# Sequence variants of a nanobody designed against a short-chain dehydrogenase

The target was a short-chain dehydrogenase from Pseudomonadota.

Target sequence: MKNSEKKTVVVTGAAGGMGQAICRKFTANGYFVVAGDANQERLIATTDELNRIDQTALAKHGDLRSKAYCEDLIDTAISLTGRLDALVNNAGVITRGTILETSDEDWERTFDINLKSIFYTCRRAVAFMKDHGGGSIVNISSTWGIYPGPTHAAYCASKAAVATFSKCLGRDHAGDGIRINAVCPGEIDTPMLRSGFVHRGFDPDTAVAELSKSNPLGRLGAPEDIADAVYFLSSDAARFIAGTALEVAGAKAVY

Starting nanobody, numbered sequentially along the chain: EVQLVESGGGLVQPGGSLTLSCAASGSTISKAGLAWYRQAPGKKRELVAGIDDSGDTVYADSVKGRFTISRDNAKNSVYLQMNSLRAEDTAVYYCAVNIVGGKYRIHWGQGTLVTVSS

Structure prediction before any mutation:
């Protein structure tokens, strides 16, 4: 292994289903990972698994509603390794409800986590990357940020904002050697998806099979499908891709 | 302005040990990231080990289990304990201070040569 070329990535929402797959993808490609999540127990378990083969991940527990925590994630990566090659803003919350059912707190929490945290991490990362050889940022939006689903106005609005924000940053900072893109997942088979079916009284295997029929590729996405797209966008293979919002949804979200 | 002075380099046989020290002056380093880098002839400078203000560490894969980074904030110093040295560890070793929390700054020492040879 070439130690002089070991790259560093920050991943938010690292203990979630897609977050774990993203972290695994980057560690498998020789990155050191600073992994952020609000759930300390699951975050430590995640980084312990990653570290069984190599010391490749550091757990950094905290709340993305805190500006200080968002900036500290970036600062930790830089202080430990002197570099920041990639940032993956994967953390997010799903807020359910019509406009009449959406409290001020639901609205603020949704935007604090899904958008404002990304503003803080991106601003700090760009400030470093512009003077240190550039880098890559991938922000996780959603197909619902493009084609909104029913009764989720706050969530859909927040994810639409992420996509547009990513396009703006991609245009503004391409000249700084920084590629900034969004990934818009469709329906991904995760423990959160399955537990949602169980909570509503469905058998998760049957519910996943039924939902899979509605996808033109005949299945839900796996967390690894998102991780592969995220890593591709972060890699030199994507060197001419900047300011895009890439749909990873099995063609379900297109007309 | 932070100034960094490395010491402890020298000639050592394979399997031997050395302790590198780096003393900082001109500013307190207790809030900064501290690191050791090395550069072998004809190669790029590479990270060997890093330690942040919380004591979390990172190591290059090639040195894991053999090298240990530590900091002593009261002495404004960072150390690298190098055990089980190999010929491949021959390089000039540089101390670095990674200043974060605003515009990033890195300060380098002059380097200390470590030669592992029989």
């Amino acid at each position: 292994m070439k130690n002089s070329e070991k790259k560093t990535v920050v991943v938010t929402g690292a203990a979630g289903g897609m977050g774990q797959a993203i972290c695994r993808k980057f560690t498998a490609n020789g990155y050191f990972v600073v992994a952020g999540d609000a759930n300390q127990e699951r975050l430590i378990a995640t980084t312990d698994e990653l570290n069984r083969i190599d010391q490749t991940a550091l757990a950094k527990h905290g709340d993305l509603r805190s500006k200080a925590y968002c900036e500290d994630l970036i600062d930790t990566a830089i202080s430990l390794t002197g570099r920041l090659d990639a940032l993956v803003n994967n953390a997010g919350v799903i807020t359910r409800g019509t406009i009449l059912e959406t409290s001020d707190e639901d609205w603020e929490r949704t935007f604090d986590i899904n958008l404002k945290s990304i503003f803080y991490t991106c601003r700090r990362a760009v400030a470093f990357m512009k003077d240190h050889g550039g880098g890559s940022i991938v922000n996780i939006s959603s197909t619902w940020g493009i084609y909104p689903g029913p009764t989720h106005a706050a969530y859909c609005a927040s994810k639409a904002a992420v996509a547009t924000f990513s396009k703006c940053l991609g245009r503004d900072h391409a000249g700084d050697g920084i590629r900034i893109n969004a990934v818009c997942p469709g329906e991904i088979d995760t423990p959160m998806l399955r537990s949602g079916f169980v909570h509503r009284g469905f058998d998760p295997d049957t519910a996943v099979a039924e939902l899979s029929k509605s996808n033109p590729l005949g299945r839900l996405g796996a967390p690894e499908d998102i991780a592969d797209a995220v890593y591709f966008l972060s890699s030199d293979a994507a060197r001419f891709i900047a300011g895009t919002a890439l749909e990873v949804a099995g063609a379900k979200a297109v007309y | 302005e932070v100034q960094l002075v490395e010491s402890g380099g020298g000639l050592v046989q394979p399997g031997g040990s050395l302790t590198l020290s780096c003393a900082a002056s001109g500013s307190t380093i207790s809030k900064a990231g501290l690191a050791w880098y090395r550069q072998a002839p004809g190669k790029k400078r590479e990270l060997v080990a890093g330690i942040d203000d919380s004591g979390d560490t990172v190591y290059a894969d090639s040195v894991k289990g053999r090298f240990t980074i530590s900091r002593d904030n009261a002495k404004n110093s960072v150390y690298l304990q190098m055990n089980s040295l190999r010929a491949e560890d021959t390089a000039v070793y540089y101390c670095a201070v990674n200043i974060v929390g605003g515009k990033y700054r890195i300060h380098w020492g002059q380097g200390t040569l470590v030669t592992v040879s029989s």

All structures and effects described here came from computation, and none was measured by experiment.

## Y104E

For the Y104E variant, the predicted strength of binding shrank. In the starting design, which was the first template, Tyr104 of the binder's CDR3 lay against target residues Ile78, Phe128 and His132. With glutamate there, the nanobody could not be placed reliably on the target. A carboxylate is costly to desolvate and was probably a poor substitute for a ring on this largely nonpolar patch.

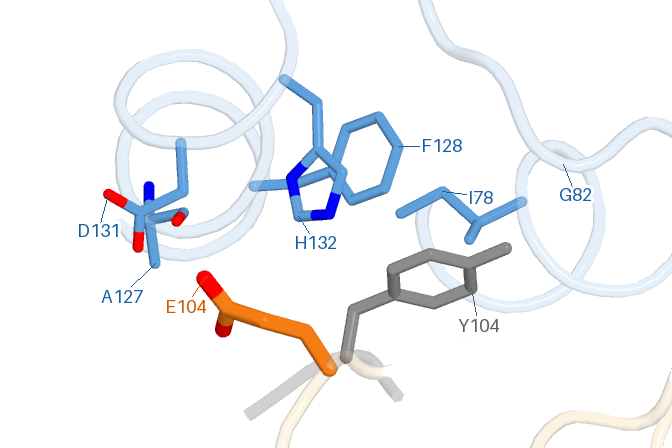
Y104E laid onto the template's pose, with the old side chain in gray, the new one in orange and target residues including Ile78, Phe128 and His132 in blue. Each close-up shows one of several predicted models, with close polar atoms joined by dashes; a bond that most other predictions lack is treated as absent in the text.

## S54M/N98L/Y104T

The S54M/N98L/Y104T substitutions reduced the modelled affinity for the target. In the template, binder Ser54 only grazed target Lys60, whereas binder Asn98 rested on target Ser79 and hydrogen-bonded to its backbone. The variant had no dependable binding mode. A leucine side chain cannot make that hydrogen bond, and threonine offers much less surface than the Tyr104 ring, but the loss could not be assigned to any one edit.

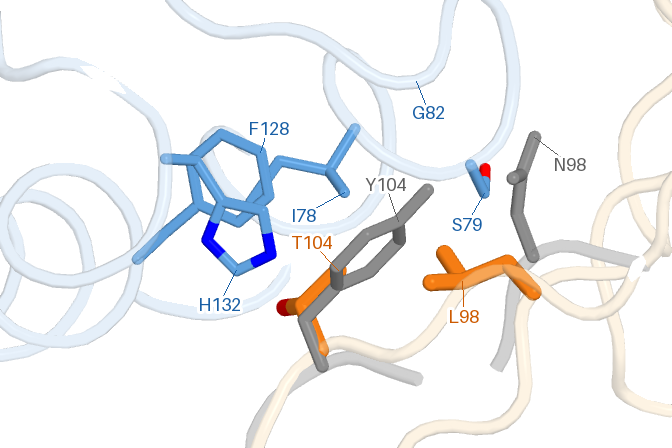
Y104T and N98L laid onto the template's pose, with target Ile78, Ser79, Gly82, Phe128 and His132.

## D56W

The D56W variant was predicted to leave the binder less able to bind the target. Asp56, in the binder's CDR2, sat against Leu58 on a target strand. Although a leucine might seem a natural partner for tryptophan, the modelled complex became uncertain, perhaps because the indole needed more room than the site offered.

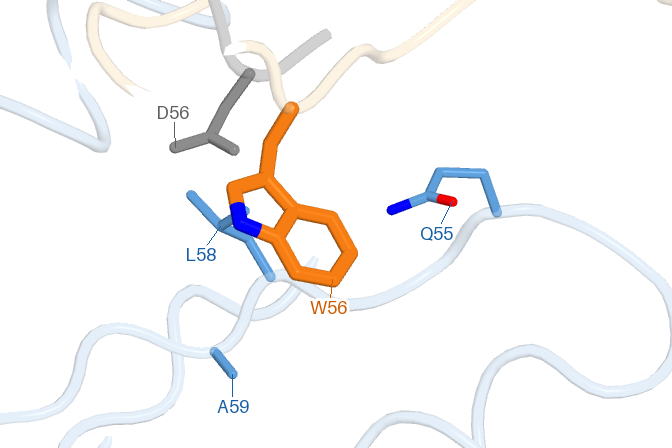
D56W with target Gln55, Leu58 and Ala59.

## Y104K

Y104K in the binder was expected to lower affinity for the target. It removed the ring that met target Ile78, Phe128 and His132, and no convincing arrangement of the two proteins emerged. Since both charges had now fared poorly here, loss of aromatic packing was a likelier explanation than the sign of the charge.

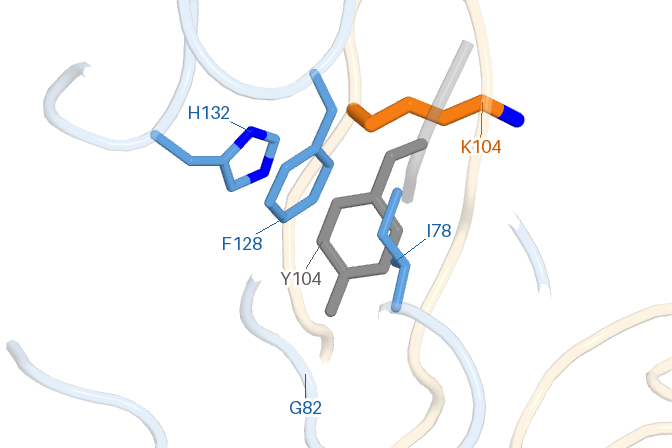
Y104K with target Ile78, Gly82, Phe128 and His132.

## G50L/D52V/G101Y

G50L/D52V/G101Y impaired predicted binding to the target. In the template, binder Asp52 leaned on target Leu80, binder Gly50 just reached the same leucine, and binder Gly101 skimmed target Asp75 and Arg124. The variant's placement was too doubtful for new contacts to be read. Large side chains in place of glycines could have crowded the interface or restricted the backbone, though the individual effects were not separable.

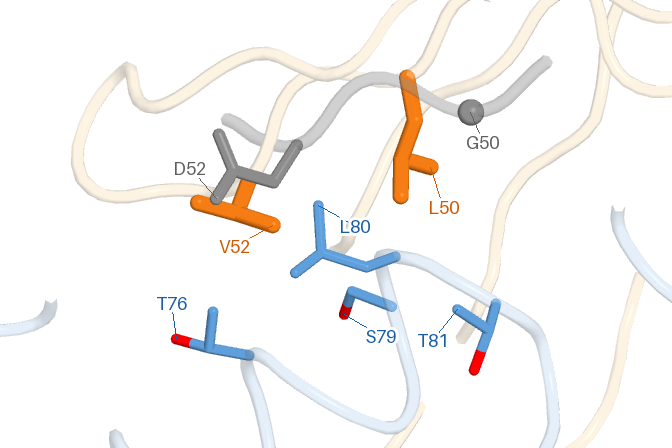
D52V and G50L with target Thr76, Ser79, Leu80 and Thr81.

## D56E

For the D56E variant, the computed strength of binding fell. The edit kept the charge beside target Leu58 and added only a methylene, yet the nanobody no longer had a well-defined position. Charge alone was apparently not what made aspartate suitable, and its short reach may have mattered.

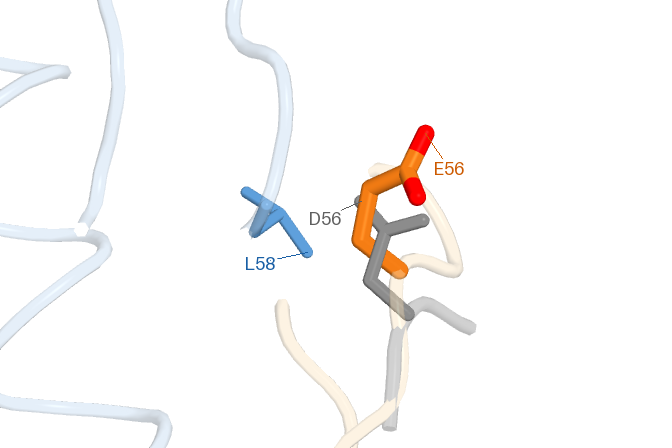
D56E with target Leu58.

## D56F

The D56F substitution reduced predicted affinity for the target. Phenylalanine could in principle have made a hydrophobic contact with target Leu58, but it gave no trustworthy complex. Tryptophan, glutamate and phenylalanine differ in chemistry and are all larger than aspartate, which suggested a preference for a compact residue at binder position 56.

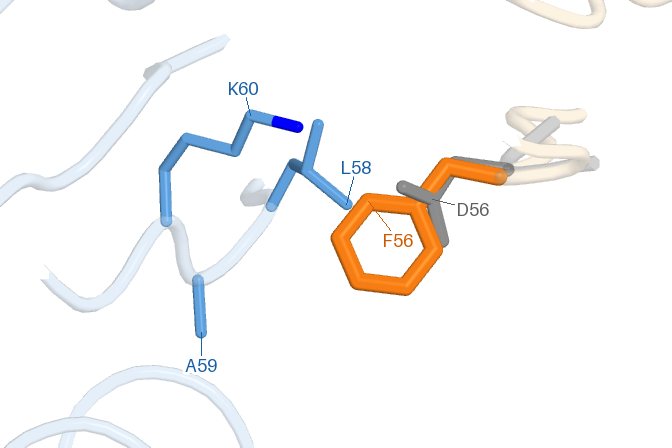
D56F with target Leu58, Ala59 and Lys60.

## G101K

The G101K variant left the binder, as modelled, less able to bind the target. Binder Gly101 had made only glancing contact with target Asp75 and Arg124, and with lysine the docking was unresolved. Any attraction to Asp75 may have been offset by Arg124, or CDR3 may have needed glycine's flexibility. The starting design remained the template.

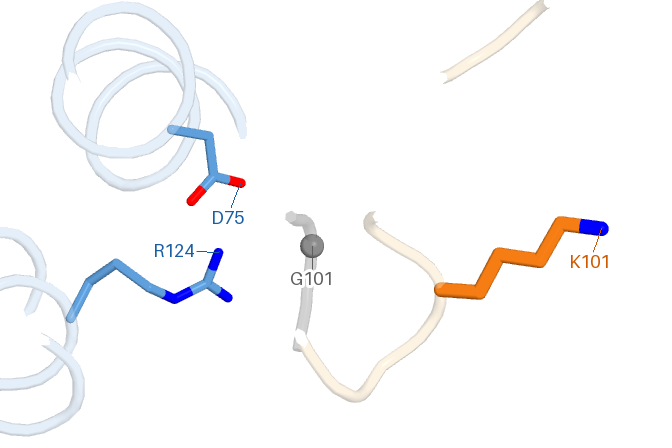
G101K laid onto the template's pose, with target Asp75 and Arg124.

## K103N

K103N in the binder was expected to raise affinity for the target. Lys103 of the binder's CDR3 had hardly reached target Asp131, and the asparagine made no persistent contact with the target, so the contacts did not explain the gain. An indirect effect on the loop carrying binder Tyr104 was possible. This variant became the template.

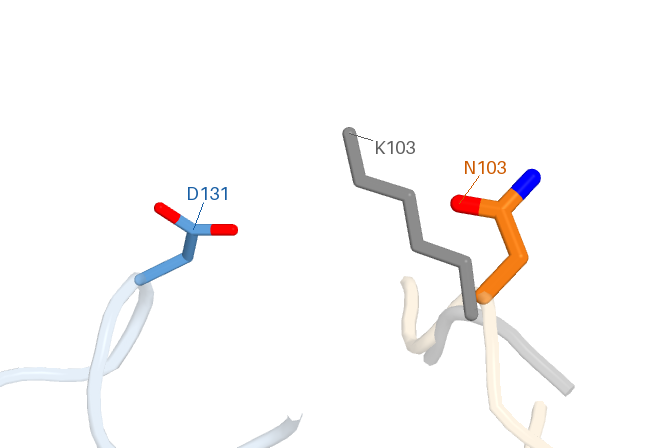
K103N with target Asp131.

## G102R

G102R was worth a look, because it scarcely moved predicted binding to the target. Binder Gly102 lay at the fringe of the site, brushing target Arg124, and the arginine that replaced it found no lasting partner. It presumably pointed into solvent, where a long, charged side chain costs little. The template kept its glycine.

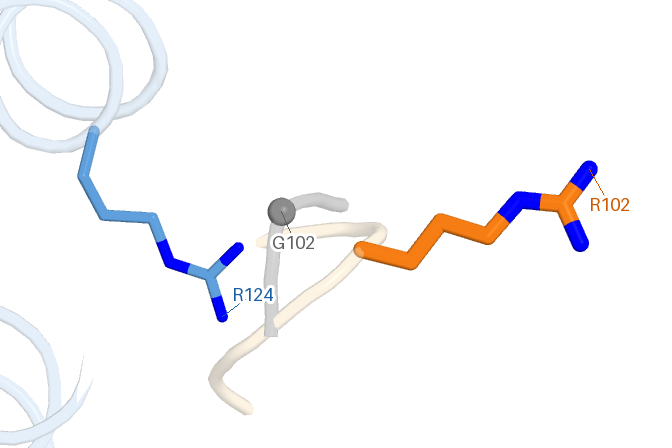
G102R with target Arg124.

## D52L

For the D52L variant, the predicted strength of binding grew. Asp52 of the binder's CDR2 had rested on target Leu80, whereas leucine covered both Ser79 and Leu80. Exchanging a carboxylate for a hydrocarbon of similar shape probably suited this part of the helix, since it avoided burying a charge against a nonpolar side chain.

Contacts also shifted elsewhere. Relative to the K103N template, binder Tyr104 gained packing against target His132 and lost a hydrogen bond to target Asp75, while binder Asp61 and Lys64 lost their packing against target Asp54 and Gln55, respectively. D52L was carried forward with K103N.

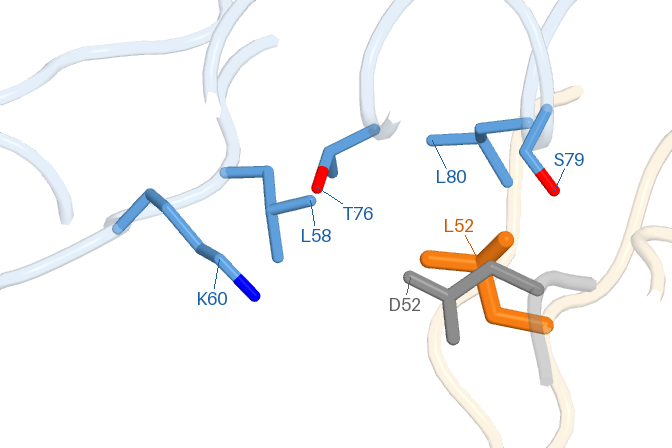
D52L with target Leu58, Lys60, Thr76, Ser79 and Leu80.

## G50Y

The G50Y substitution sharply reduced computed affinity for the target. Binder Gly50 had only lightly touched target Leu80, and with tyrosine there was no credible docked structure. A glycine with little contact can still matter for the space it leaves, and here a ring would probably have occupied room needed by the end of the target helix.

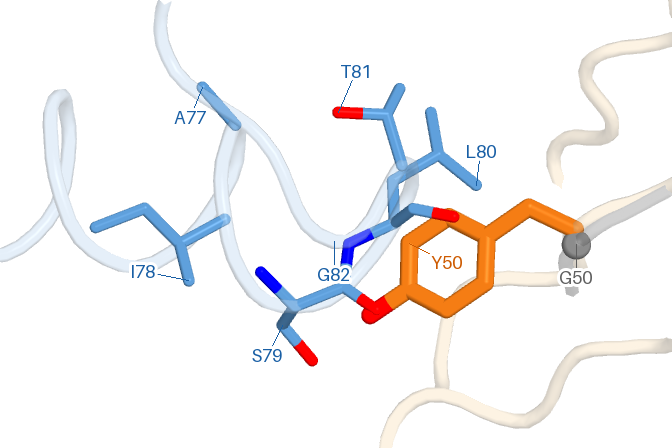
G50Y laid onto the template's pose, with target residues Ala77 through Gly82.

## V58A

The V58A variant was predicted to leave the binder less able to bind the target. Val58 in the binder's CDR2 had fitted against target Phe32, Leu80 and Thr81. Alanine kept Phe32 and Leu80 but no longer reached Thr81, so it probably underfilled the space between strand and helix.

Binder Tyr104 also changed partners, giving up target His132 for packing against Ala127 and hydrogen bonds to Asp75 and Arg124. These new interactions evidently did not make up for what was lost, and the template retained valine.

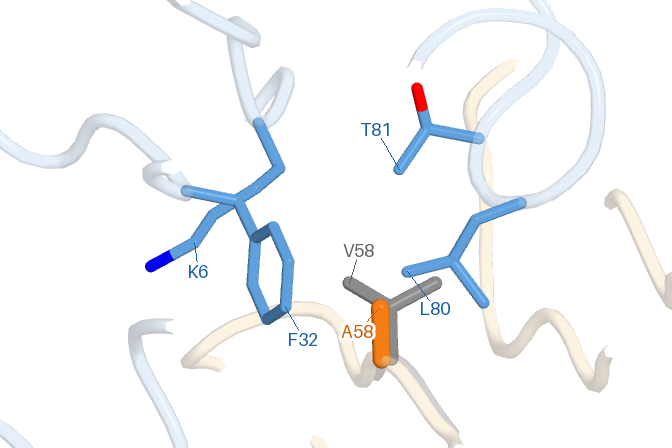
V58A with target Lys6, Phe32, Leu80 and Thr81.

## G102E

G102E in the binder was expected to lower affinity for the target greatly. The glycine had been in marginal contact with target Arg124, and although glutamate might have paired with that residue, the complex could not be modelled with confidence. Arginine had been tolerated here in an earlier template, which argued against a strict need for glycine. The contacts did not account for so large a loss.

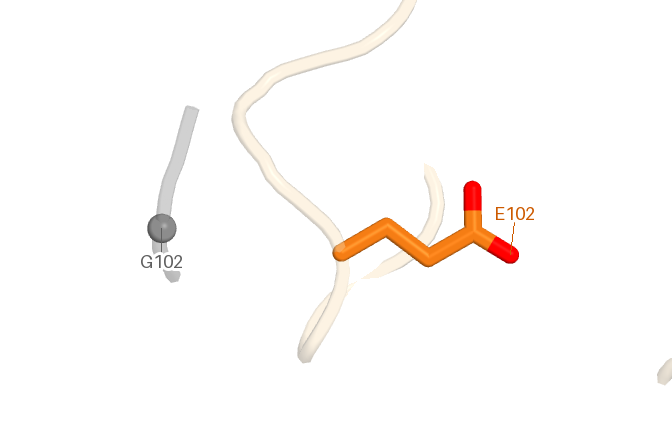
G102E laid onto the template's pose, with no target residue close enough to be drawn.

## N98R

N98R improved modelled binding to the target. Asn98 in the binder's CDR3 had lain against target Ser79 and hydrogen-bonded to its backbone. Arginine bonded to the backbones of both Ser79 and Leu80, and its packing partner became target Gly82.

The last turn of a helix exposes carbonyl oxygens, so a long, positively charged hydrogen-bond donor was plausibly well matched to this spot. In addition, binder Leu47 came against target Glu5, and the backbone of binder Thr57 formed a hydrogen bond to target Gln55. N98R joined D52L and K103N in the template.

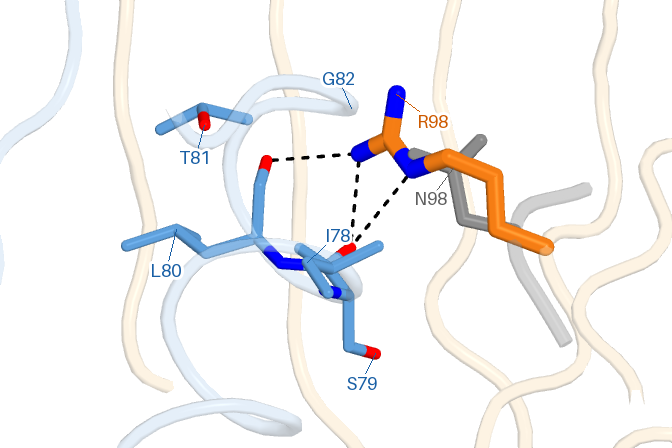
N98R with target Ile78, Ser79, Leu80, Thr81 and Gly82.

## G50Y on the template carrying N98R

For the G50Y variant of this template, the predicted strength of binding shrank steeply. Once again, replacing the glycine beside target Leu80 left the nanobody without a reliable position. The added hydrogen bonding from binder Arg98 did not rescue it, consistent with a steric problem at position 50.

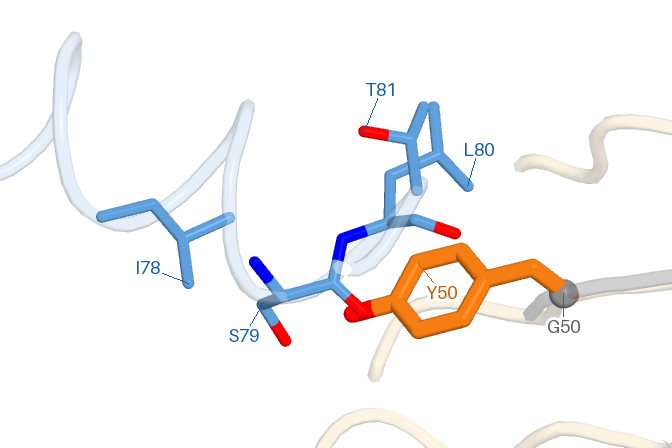
G50Y laid onto the template's pose, with target Ile78, Ser79, Leu80 and Thr81.

## I99K/G102E/R105S

The I99K/G102E/R105S substitutions enhanced predicted affinity for the target. Binder positions 99 and 105 had no consistent contact with the target before or after, and Glu102, like the glycine, only skirted target Arg124. Direct contacts therefore offered no explanation.

G102E alone had been strongly unfavorable, but here it had new neighbors and a template containing Arg98. The rearranged charges may have stabilized a suitable CDR3 conformation, although no single edit could be credited. All three were kept.

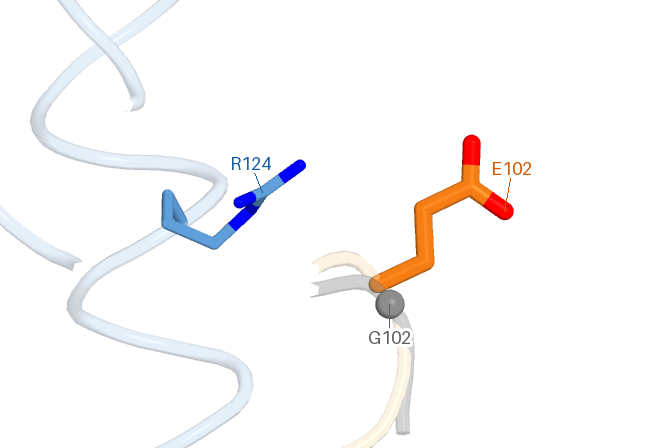
G102E, from the I99K/G102E/R105S variant, with target Arg124.

## D52L/N98R/I99K/G102E/K103N/R105S

This last variant was the best of the series, and its predicted binding ranked far above that of the starting design.

Final sequence: EVQLVESGGGLVQPGGSLTLSCAASGSTISKAGLAWYRQAPGKKRELVAGILDSGDTVYADSVKGRFTISRDNAKNSVYLQMNSLRAEDTAVYYCAVRKVGENYSIHWGQGTLVTVSS

Its interface was modelled with confidence and centered on the target helix running through Asp75 to Thr81. Binder Leu52, Val58 and Val100 packed around that helix, Arg98 hydrogen-bonded to the backbone of target Ile78, Ser79 and Leu80, and binder Tyr104 lay on target Ile78, Phe128 and His132.

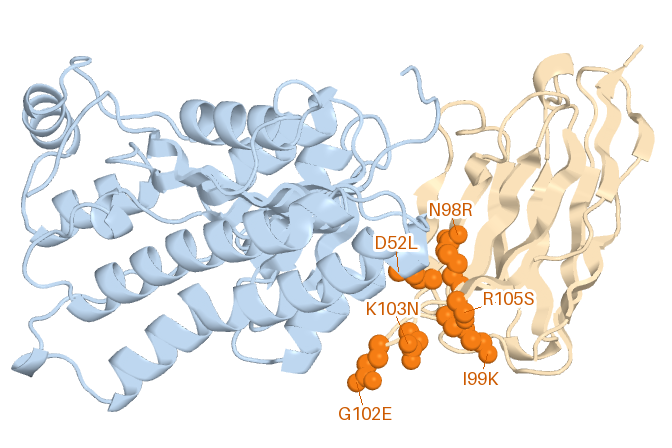
The whole final complex, with the target in pale blue, the binder in pale orange and the side chains that differ from the start as orange spheres.

## What this target wants from a binder

The predictions favored a binder that surrounded the end of this helix with nonpolar side chains and offered hydrogen bonds to its backbone. That meant leucine at binder position 52 against target Ser79 and Leu80, valine rather than alanine at 58 against target Phe32, Leu80 and Thr81, and arginine at 98 as the donor. At 104, the aromatic tyrosine was preferred to glutamate or lysine.

Other contacts were present in the final model but never tested by an edit. Binder Val100 met target Asp75, Ile78 and Ser79, and the backbone of binder Gly33 bonded to target Ser79. From the binder's framework, Leu47 rested on target Glu5 and Thr81, Asp61 formed a salt bridge with target Lys6, and Glu46 and Lys64 hydrogen-bonded to target Ser4 and the Gln55 backbone, respectively.

The predictions strongly disfavored tyrosine in place of binder Gly50, and they also went against larger residues at Asp56 and lysine at Gly101. Away from the main contacts, they favored asparagine over lysine at 103. Glutamate at 102 was favorable only in the company of Arg98, Lys99 and Ser105, so the computed results supported taking those CDR3 residues as a set.